# Nanobody interface on archaeal nascent polypeptide-associated complex protein

A helical arginine was the only charged side chain in this largely hydrophobic site on the archaeal nascent polypeptide-associated complex protein. The binder was a 112-residue nanobody, numbered sequentially rather than by an antibody scheme. All complexes were modeled, and all binding outcomes were predictions from those models, not measurements.

Target sequence: MFPLSPRELRRQLRRLGISMNELSGVKSVVIDLGTEEIIITNPQVIVISGPGQQKIYQIVGTESKVPKEGVSEVKESITKVEFSEDDIKFVMEQGGVDRVTAIQALKEAGGDIAKALLIIEERKLGRS

Starting nanobody: EVQLVESGGGLVQAGGSLRLSCVASGINIENMVLAWYRQPPGNERDWVATIVFSQAMYADSVKGRFTVSRDNAKNTLYLQMNSLEPEDTATYYCWDVVFDIWGQGTLVTVSS

At the start, the binder's framework residues Tyr37, Trp47 and Trp102 lay against the target's N-terminal loop and helix. Binder CDR3 bridged from that helix, which carried target Arg10, to the strands, where CDR1 and CDR2 also made contact. Each variant was built on the incumbent, the best design up to that point.

## CDR1 and CDR2 against the strands

The first variant combined Val33Arg in CDR1 with Thr50Asn and Val52Ile in CDR2. Binder Val33 had packed against target Met20 and Ile48, Val52 had met target Ile18, and Thr50 had grazed target Leu9 and Leu13. It scored far below the incumbent and could not be placed reliably. A charge among hydrophobic side chains was a plausible cause, though not an isolated one.

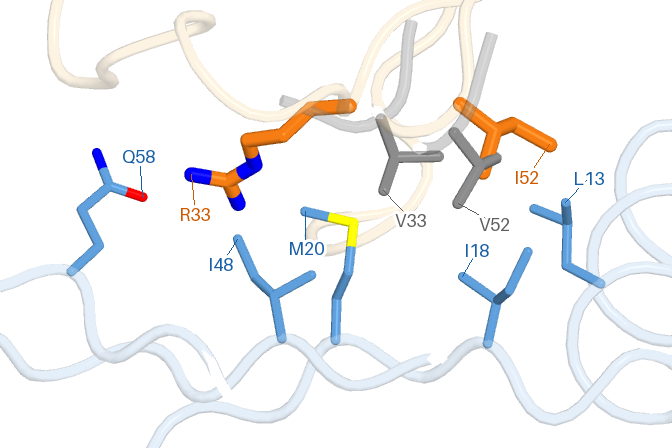
Val33Arg and Val52Ile near target Ile18, Met20 and Ile48, with old side chains gray, new ones orange and target residues blue. Here and below, any dashes link polar atoms that lie close in one sampled model; only those that persist from model to model count as bonds in the text.

Phe53Ile replaced a CDR2 ring that had covered target Ile48, Ser49, Gly50, Gln53 and Ile56. The score fell below the incumbent's, and the pose was uncertain. In this background, isoleucine may have covered too little of that broad patch.

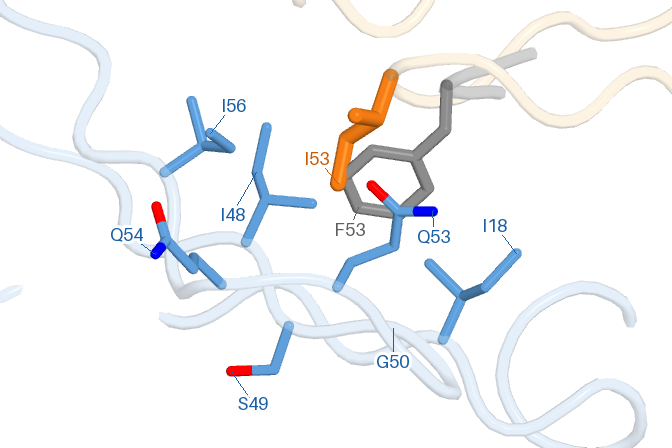
Phe53Ile near target Ile48, Gly50, Gln53 and Ile56.

Asn31Gly and Met32Ala in CDR1 came with Ala56Leu in CDR2. Binder Asn31 had rested on target Ile56, Met32 had brushed target Gln58, and Ala56 had no lasting contact. This variant scored above the incumbent and replaced it. Gly31 and Ala32 touched the target only lightly and Leu56 stayed clear, but binder Asn28 gained a backbone hydrogen bond to target Gln58. Smaller side chains may have let CDR1 settle against the strand, although no single mutation could be credited.

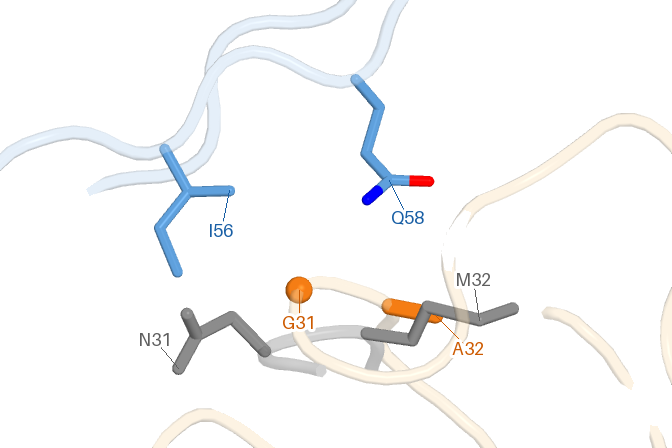
Asn31Gly and Met32Ala beside target Ile56 and Gln58.

## CDR3 against the helix

Thr50Ile was joined by the CDR3 mutations Trp95Leu and Val97Phe. Binder Thr50 had skimmed the helix, and Trp95 had packed against target Pro6, Leu9 and Arg10. Val97 had contacted target Arg10 and Met20, with a backbone hydrogen bond to the arginine. The combination scored below the incumbent. Ile50 remained marginal and Leu95 lost contact, while Phe97 kept the bond and spread onto target Pro6, Leu9 and Leu13. The new ring apparently did not make up for losing the tryptophan's packing and binder Asn28's hydrogen bond.

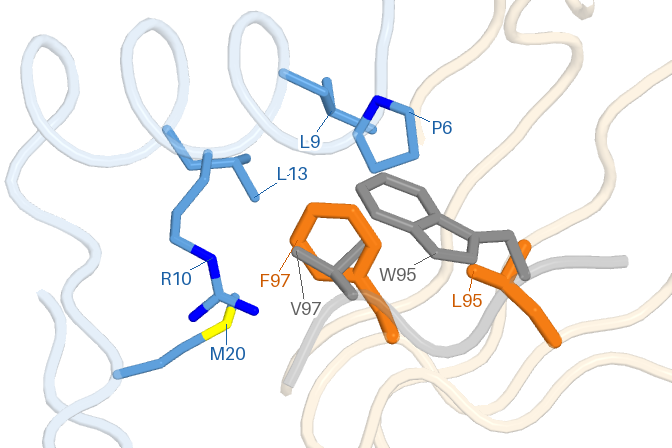
Trp95Leu and Val97Phe against target Pro6, Leu9, Arg10, Leu13 and Met20.

## The strand face around target Ile56 and Gln58

Gly26Tyr, Gly31Asp and Phe53Lys came next. Binder Gly26 had grazed target Ile59 and Val60, and Gly31 target Ile48, Ile56 and Gln58. Phe53 had covered its earlier patch plus target Ile18. The result scored far below the incumbent, with no dependable pose. Charges beside the target's isoleucines were probably costly to bury.

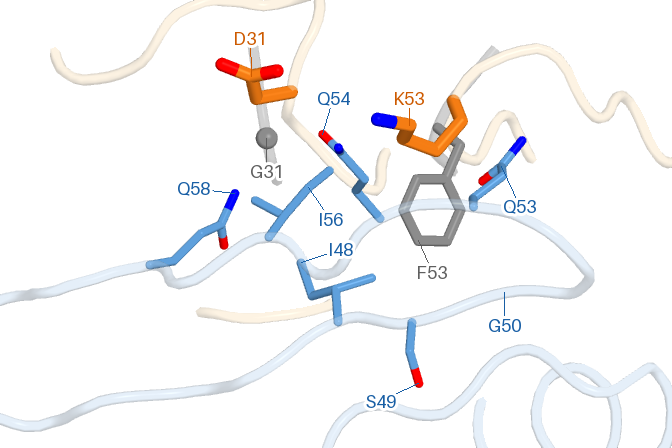
Phe53Lys and Gly31Asp near target Ile48, Gln53, Ile56 and Gln58.

Phe53Ile was then tried alone on the revised incumbent, removing the ring from that same patch. It scored below the incumbent. Ile53 held target Ile48, Ser49, Gln53 and Ile56 but missed Ile18 and Gly50, and binder Val98 lost target Ile48. Thinner packing was the likely cost in this setting.

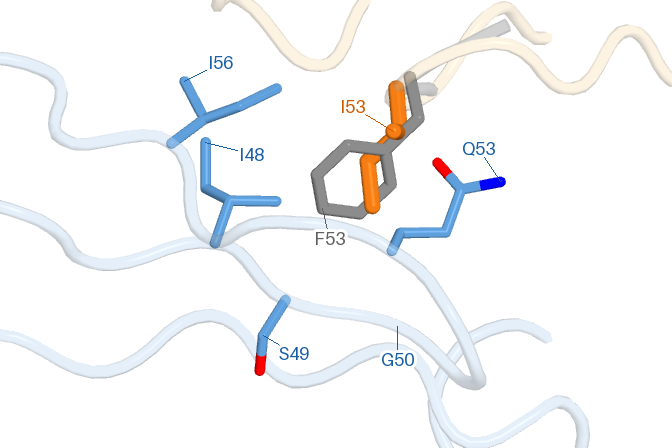
Phe53Ile near target Ile48, Ser49, Gly50, Gln53 and Ile56, with the old binder laid onto the new pose.

Asn28Val altered the CDR1 residue with the backbone hydrogen bond to target Gln58. Scoring above the incumbent, it was carried forward. Val28 kept the same bond, so the contacts did not explain the gain. Valine's preference for an extended backbone may have steadied the loop.

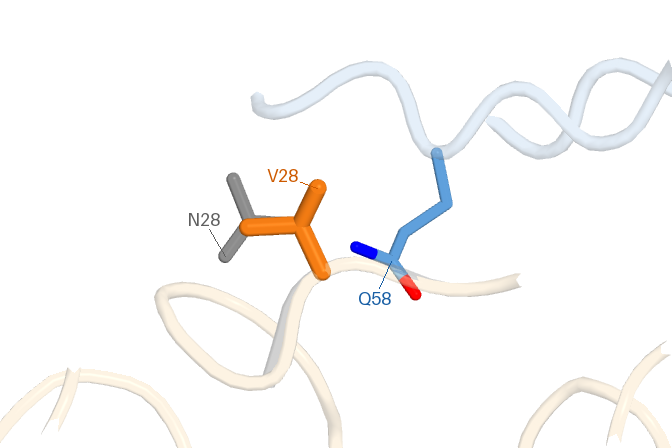
Asn28Val beside target Gln58.

## The rim and the hydrophobic center

Gly26Ser, Ala32Arg and Asp100Asn changed binder residues that had only brushed target Val60, Gln58 and Arg10, respectively. Together they scored far below the incumbent and gave no trustworthy pose. Arg32 may have crowded CDR1, or neutralizing Asp100 may have removed an attraction to target Arg10.

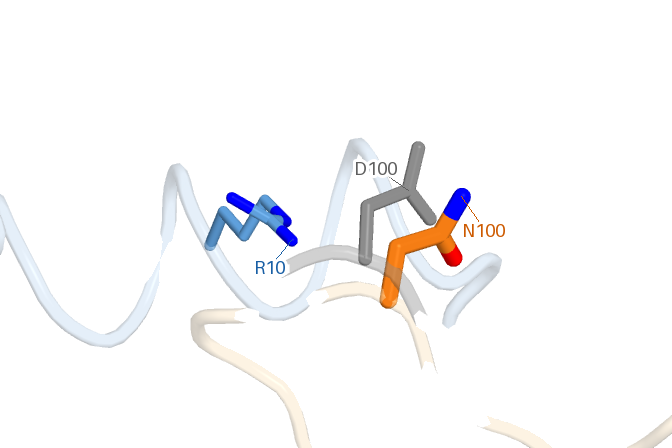
Asp100Asn near target Arg10.

Ile27Arg and Glu30Asp were combined with Val98Phe. Binder Ile27 and Glu30 had lightly touched target Gln58, with Ile27 also near target Val60, while Val98 had sat on target Met20, Ile46 and Ile48. The variant landed far below the incumbent. Arg27 hydrogen-bonded to target Gln58 and Asp30 remained peripheral. Phe98 traded target Ile48 for Glu22, and binder Phe99 lost target Gln58, suggesting that the new ring was too bulky.

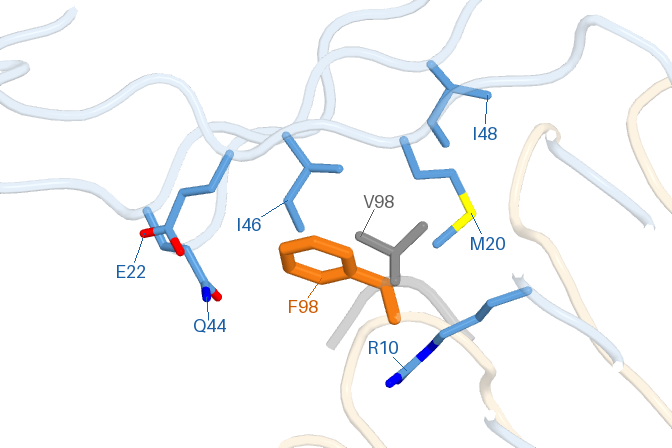
Val98Phe among target Met20, Glu22, Ile46 and Ile48.

Gly31Asn, Val33Pro and Phe99Ala were made together. Binder Gly31 had skimmed the strands, Val33 had met target Met20 and Ile48, and Phe99 had covered target Gln44, Ile46, Gln58 and Val60. The score dropped far below the incumbent's. Asn31 packed against target Ile56 and Pro33 kept valine's partners, but Ala99 made no lasting contact. Losing that ring was the most visible cost, though the other mutations may have contributed.

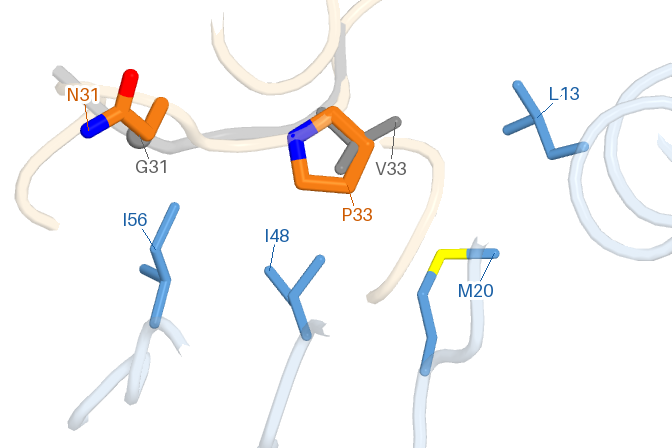
Val33Pro and Gly31Asn near target Met20, Ile48 and Ile56.

## CDR1 along the strands

Gly26Ile, Gly31Asp and Ala32Tyr enlarged small binder residues that had grazed target Val60, Ile56 and Gln58. This set scored far below the incumbent. Ile26 packed against target Val60, while Asp31 and Tyr32 stayed marginal. Binder Val33 and Val98 both lost target Met20, and binder Trp47 lost target Leu9, so added bulk at the rim seemed to disturb the center.

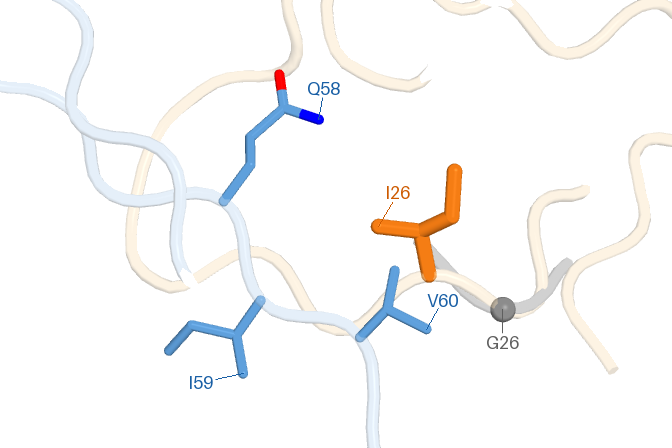
Gly26Ile near target Gln58, Ile59 and Val60.

In the variant with Gly26Ala, Glu30Tyr and Val97Pro, the old CDR1 residues had brushed target Val60 and Gln58, and binder Val97 had packed against target Arg10 and Met20. It came out far below the incumbent. Ala26 made no steady contact, Tyr30 reached target Ile56, and binder Asp96 hydrogen-bonded to target Gln58. Pro97 kept the backbone bond to target Arg10 but lost its packing, and binder Val33 and Trp47 also lost contacts. Those losses probably outweighed the gains.

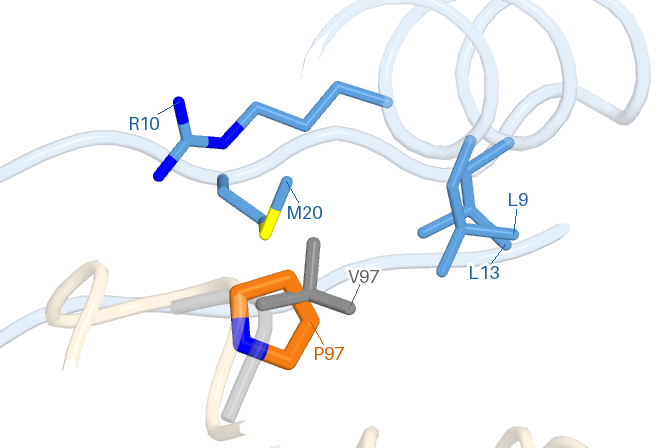
Val97Pro near target Leu9, Arg10, Leu13 and Met20.

Gly31Val added a side chain where the binder had passed lightly over target Ile48, Ile56 and Gln58. Alone, it scored far below the incumbent. Val31 packed against target Ile56, but binder Val2 lost target Val60 and binder Phe99 lost target Gln44. The loop likely needed glycine's small size or flexibility, consistent with the asparagine and aspartate variants.

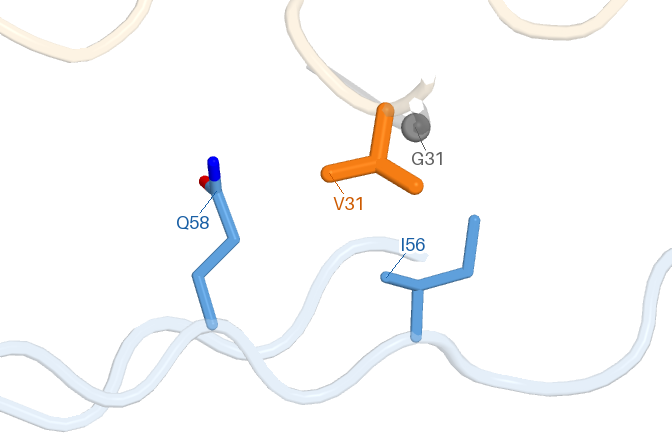
Gly31Val beside target Ile56 and Gln58.

## CDR2 and CDR3 on the strand face

Ala35Met, Phe53Tyr and Asp100Ile followed. Binder Ala35 and Asp100 had just reached target Leu9 and Arg10, and Phe53 had covered the patch around target Ile48. The variant scored far below the incumbent, and its placement was unreliable. Methionine may have crowded the helix, but the effects could not be separated.

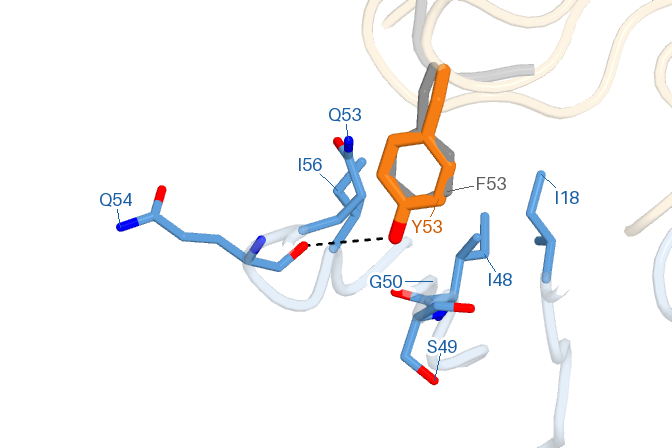
Phe53Tyr near target Ile18, Ile48, Gln53 and Ile56.

Ile27Arg, Val28Ile and Phe99Leu all changed binder neighbors of target Gln58: Ile27 had grazed it, Val28 had hydrogen-bonded to it, and Phe99 had packed against it. Their score was far below the incumbent's. Arg27 touched it only weakly, Ile28 lost the bond, and Leu99 merely brushed target Val60. The hold on this strand appeared to have loosened.

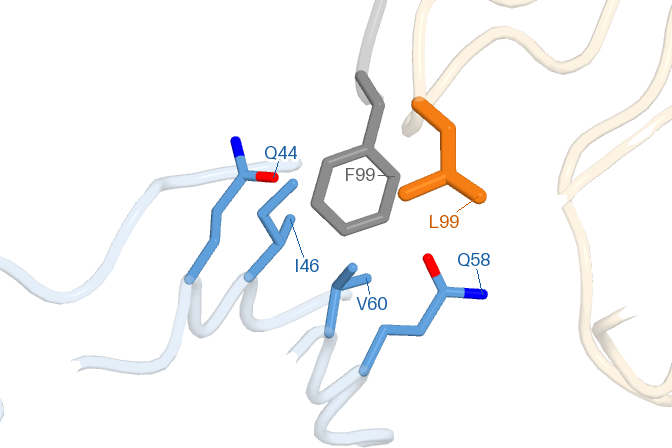
Phe99Leu near target Gln44, Ile46, Gln58 and Val60.

Glu30Gly, Phe53Ile and Val98Ala each trimmed a side chain. Binder Glu30 had skimmed target Gln58, Phe53 had spanned its broad patch, and Val98 had contacted target Met20, Ile46 and Ile48. The variant scored above the incumbent and took its place. Gly30 lost contact, Ile53 kept target Gln53 and Ile56, and Ala98 kept target Met20 and Ile46. Binder Ile27 now packed against target Gln58 and Val60, and binder Asp96 hydrogen-bonded to target Gln58. Since Phe53Ile alone had scored lower twice, the gain probably depended on its companions, perhaps by letting the binder sit closer.

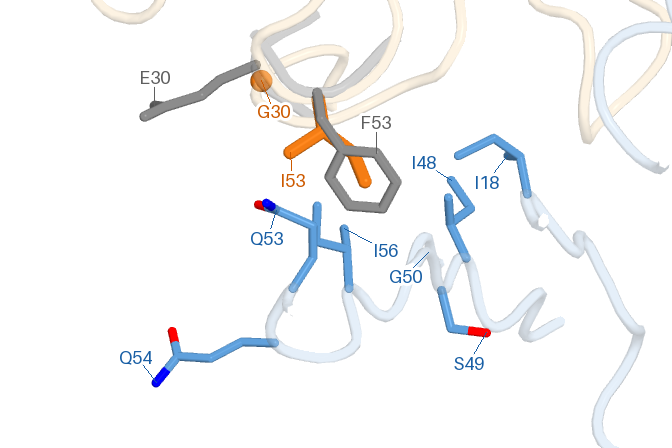
Phe53Ile and Glu30Gly, shown with target Ile48, Gln53 and Ile56.

## The strand around target Ile59

Gly26Tyr, Ile29Phe and Ala35Phe put rings where the binder had lightly touched target Val60, Gln58 and Leu9, respectively. They scored far below the incumbent. Tyr26 stayed marginal, Phe29 packed against target Tyr57 and Ile59, and Phe35 against target Leu9. The pose shifted, breaking binder Val28's hydrogen bond and pulling binder Val2 and Ile27 off target Val60. The rings probably did not fit the earlier arrangement.

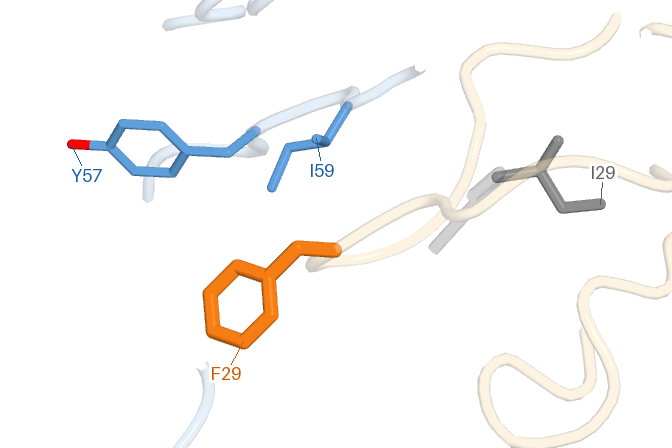
Ile29Phe near target Tyr57 and Ile59, with the old binder laid onto the new pose.

Val52Pro and Gln55Met in CDR2 accompanied Phe99Leu. Binder Val52 had met target Ile18, Gln55 had no steady partner, and Phe99 had covered target Gln44, Ile46, Gln58, Ile59 and Val60. This variant scored far below the incumbent. Neither Pro52 nor Met55 held the target, Leu99 missed target Gln44 and Ile59, and binder Val28's hydrogen bond disappeared. Leucine again seemed a poor substitute for the ring, though it was never tested alone.

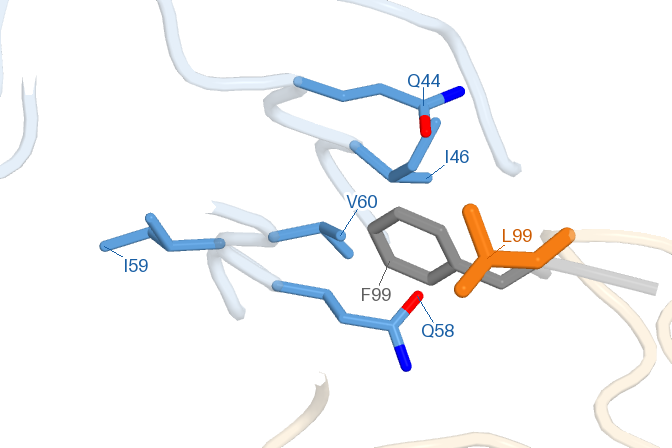
Phe99Leu against target Gln44, Ile46, Gln58, Ile59 and Val60.

## The whole interface

The best design carried Asn28Val, Glu30Gly, Asn31Gly, Met32Ala, Phe53Ile, Ala56Leu and Val98Ala. It scored far above the starting nanobody, with a confidently predicted interface.

Final nanobody: EVQLVESGGGLVQAGGSLRLSCVASGIVIGGAVLAWYRQPPGNERDWVATIVISQLMYADSVKGRFTVSRDNAKNTLYLQMNSLEPEDTATYYCWDVAFDIWGQGTLVTVSS

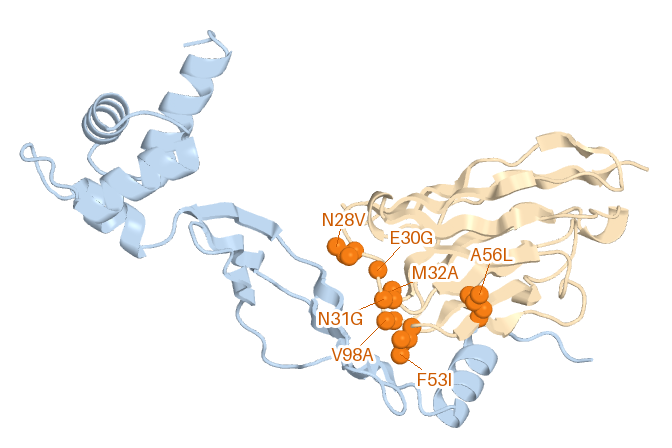
The final complex, with the target pale blue, the binder pale orange and side chains that differ from the start as orange spheres.

The predictions favored aromatic anchors on both parts of the site: binder Tyr37, Trp47, Trp95 and Trp102 on the target's N-terminal loop and helix, and binder Phe99 across the strands. Between them, compact hydrophobic residues at binder positions 33, 52, 97 and 98 suited target Ile18, Met20, Ile46 and Ile48. Binder position 53 favored a hydrophobic side chain, with isoleucine succeeding only alongside Gly30 and Ala98. Hydrogen bonds ran from binder Tyr37 to the backbone of target Leu4 and Ser5, from binder Val97 to target Arg10, and from binder Val28 and Asp96 to target Gln58.

In CDR1, the predictions favored valine at 28 and small residues at 30 to 32, especially Gly31. They argued against added bulk in that loop, charges on the hydrophobic patches, and shrinking binder Trp95 or Phe99, although most of this evidence came from combined mutations.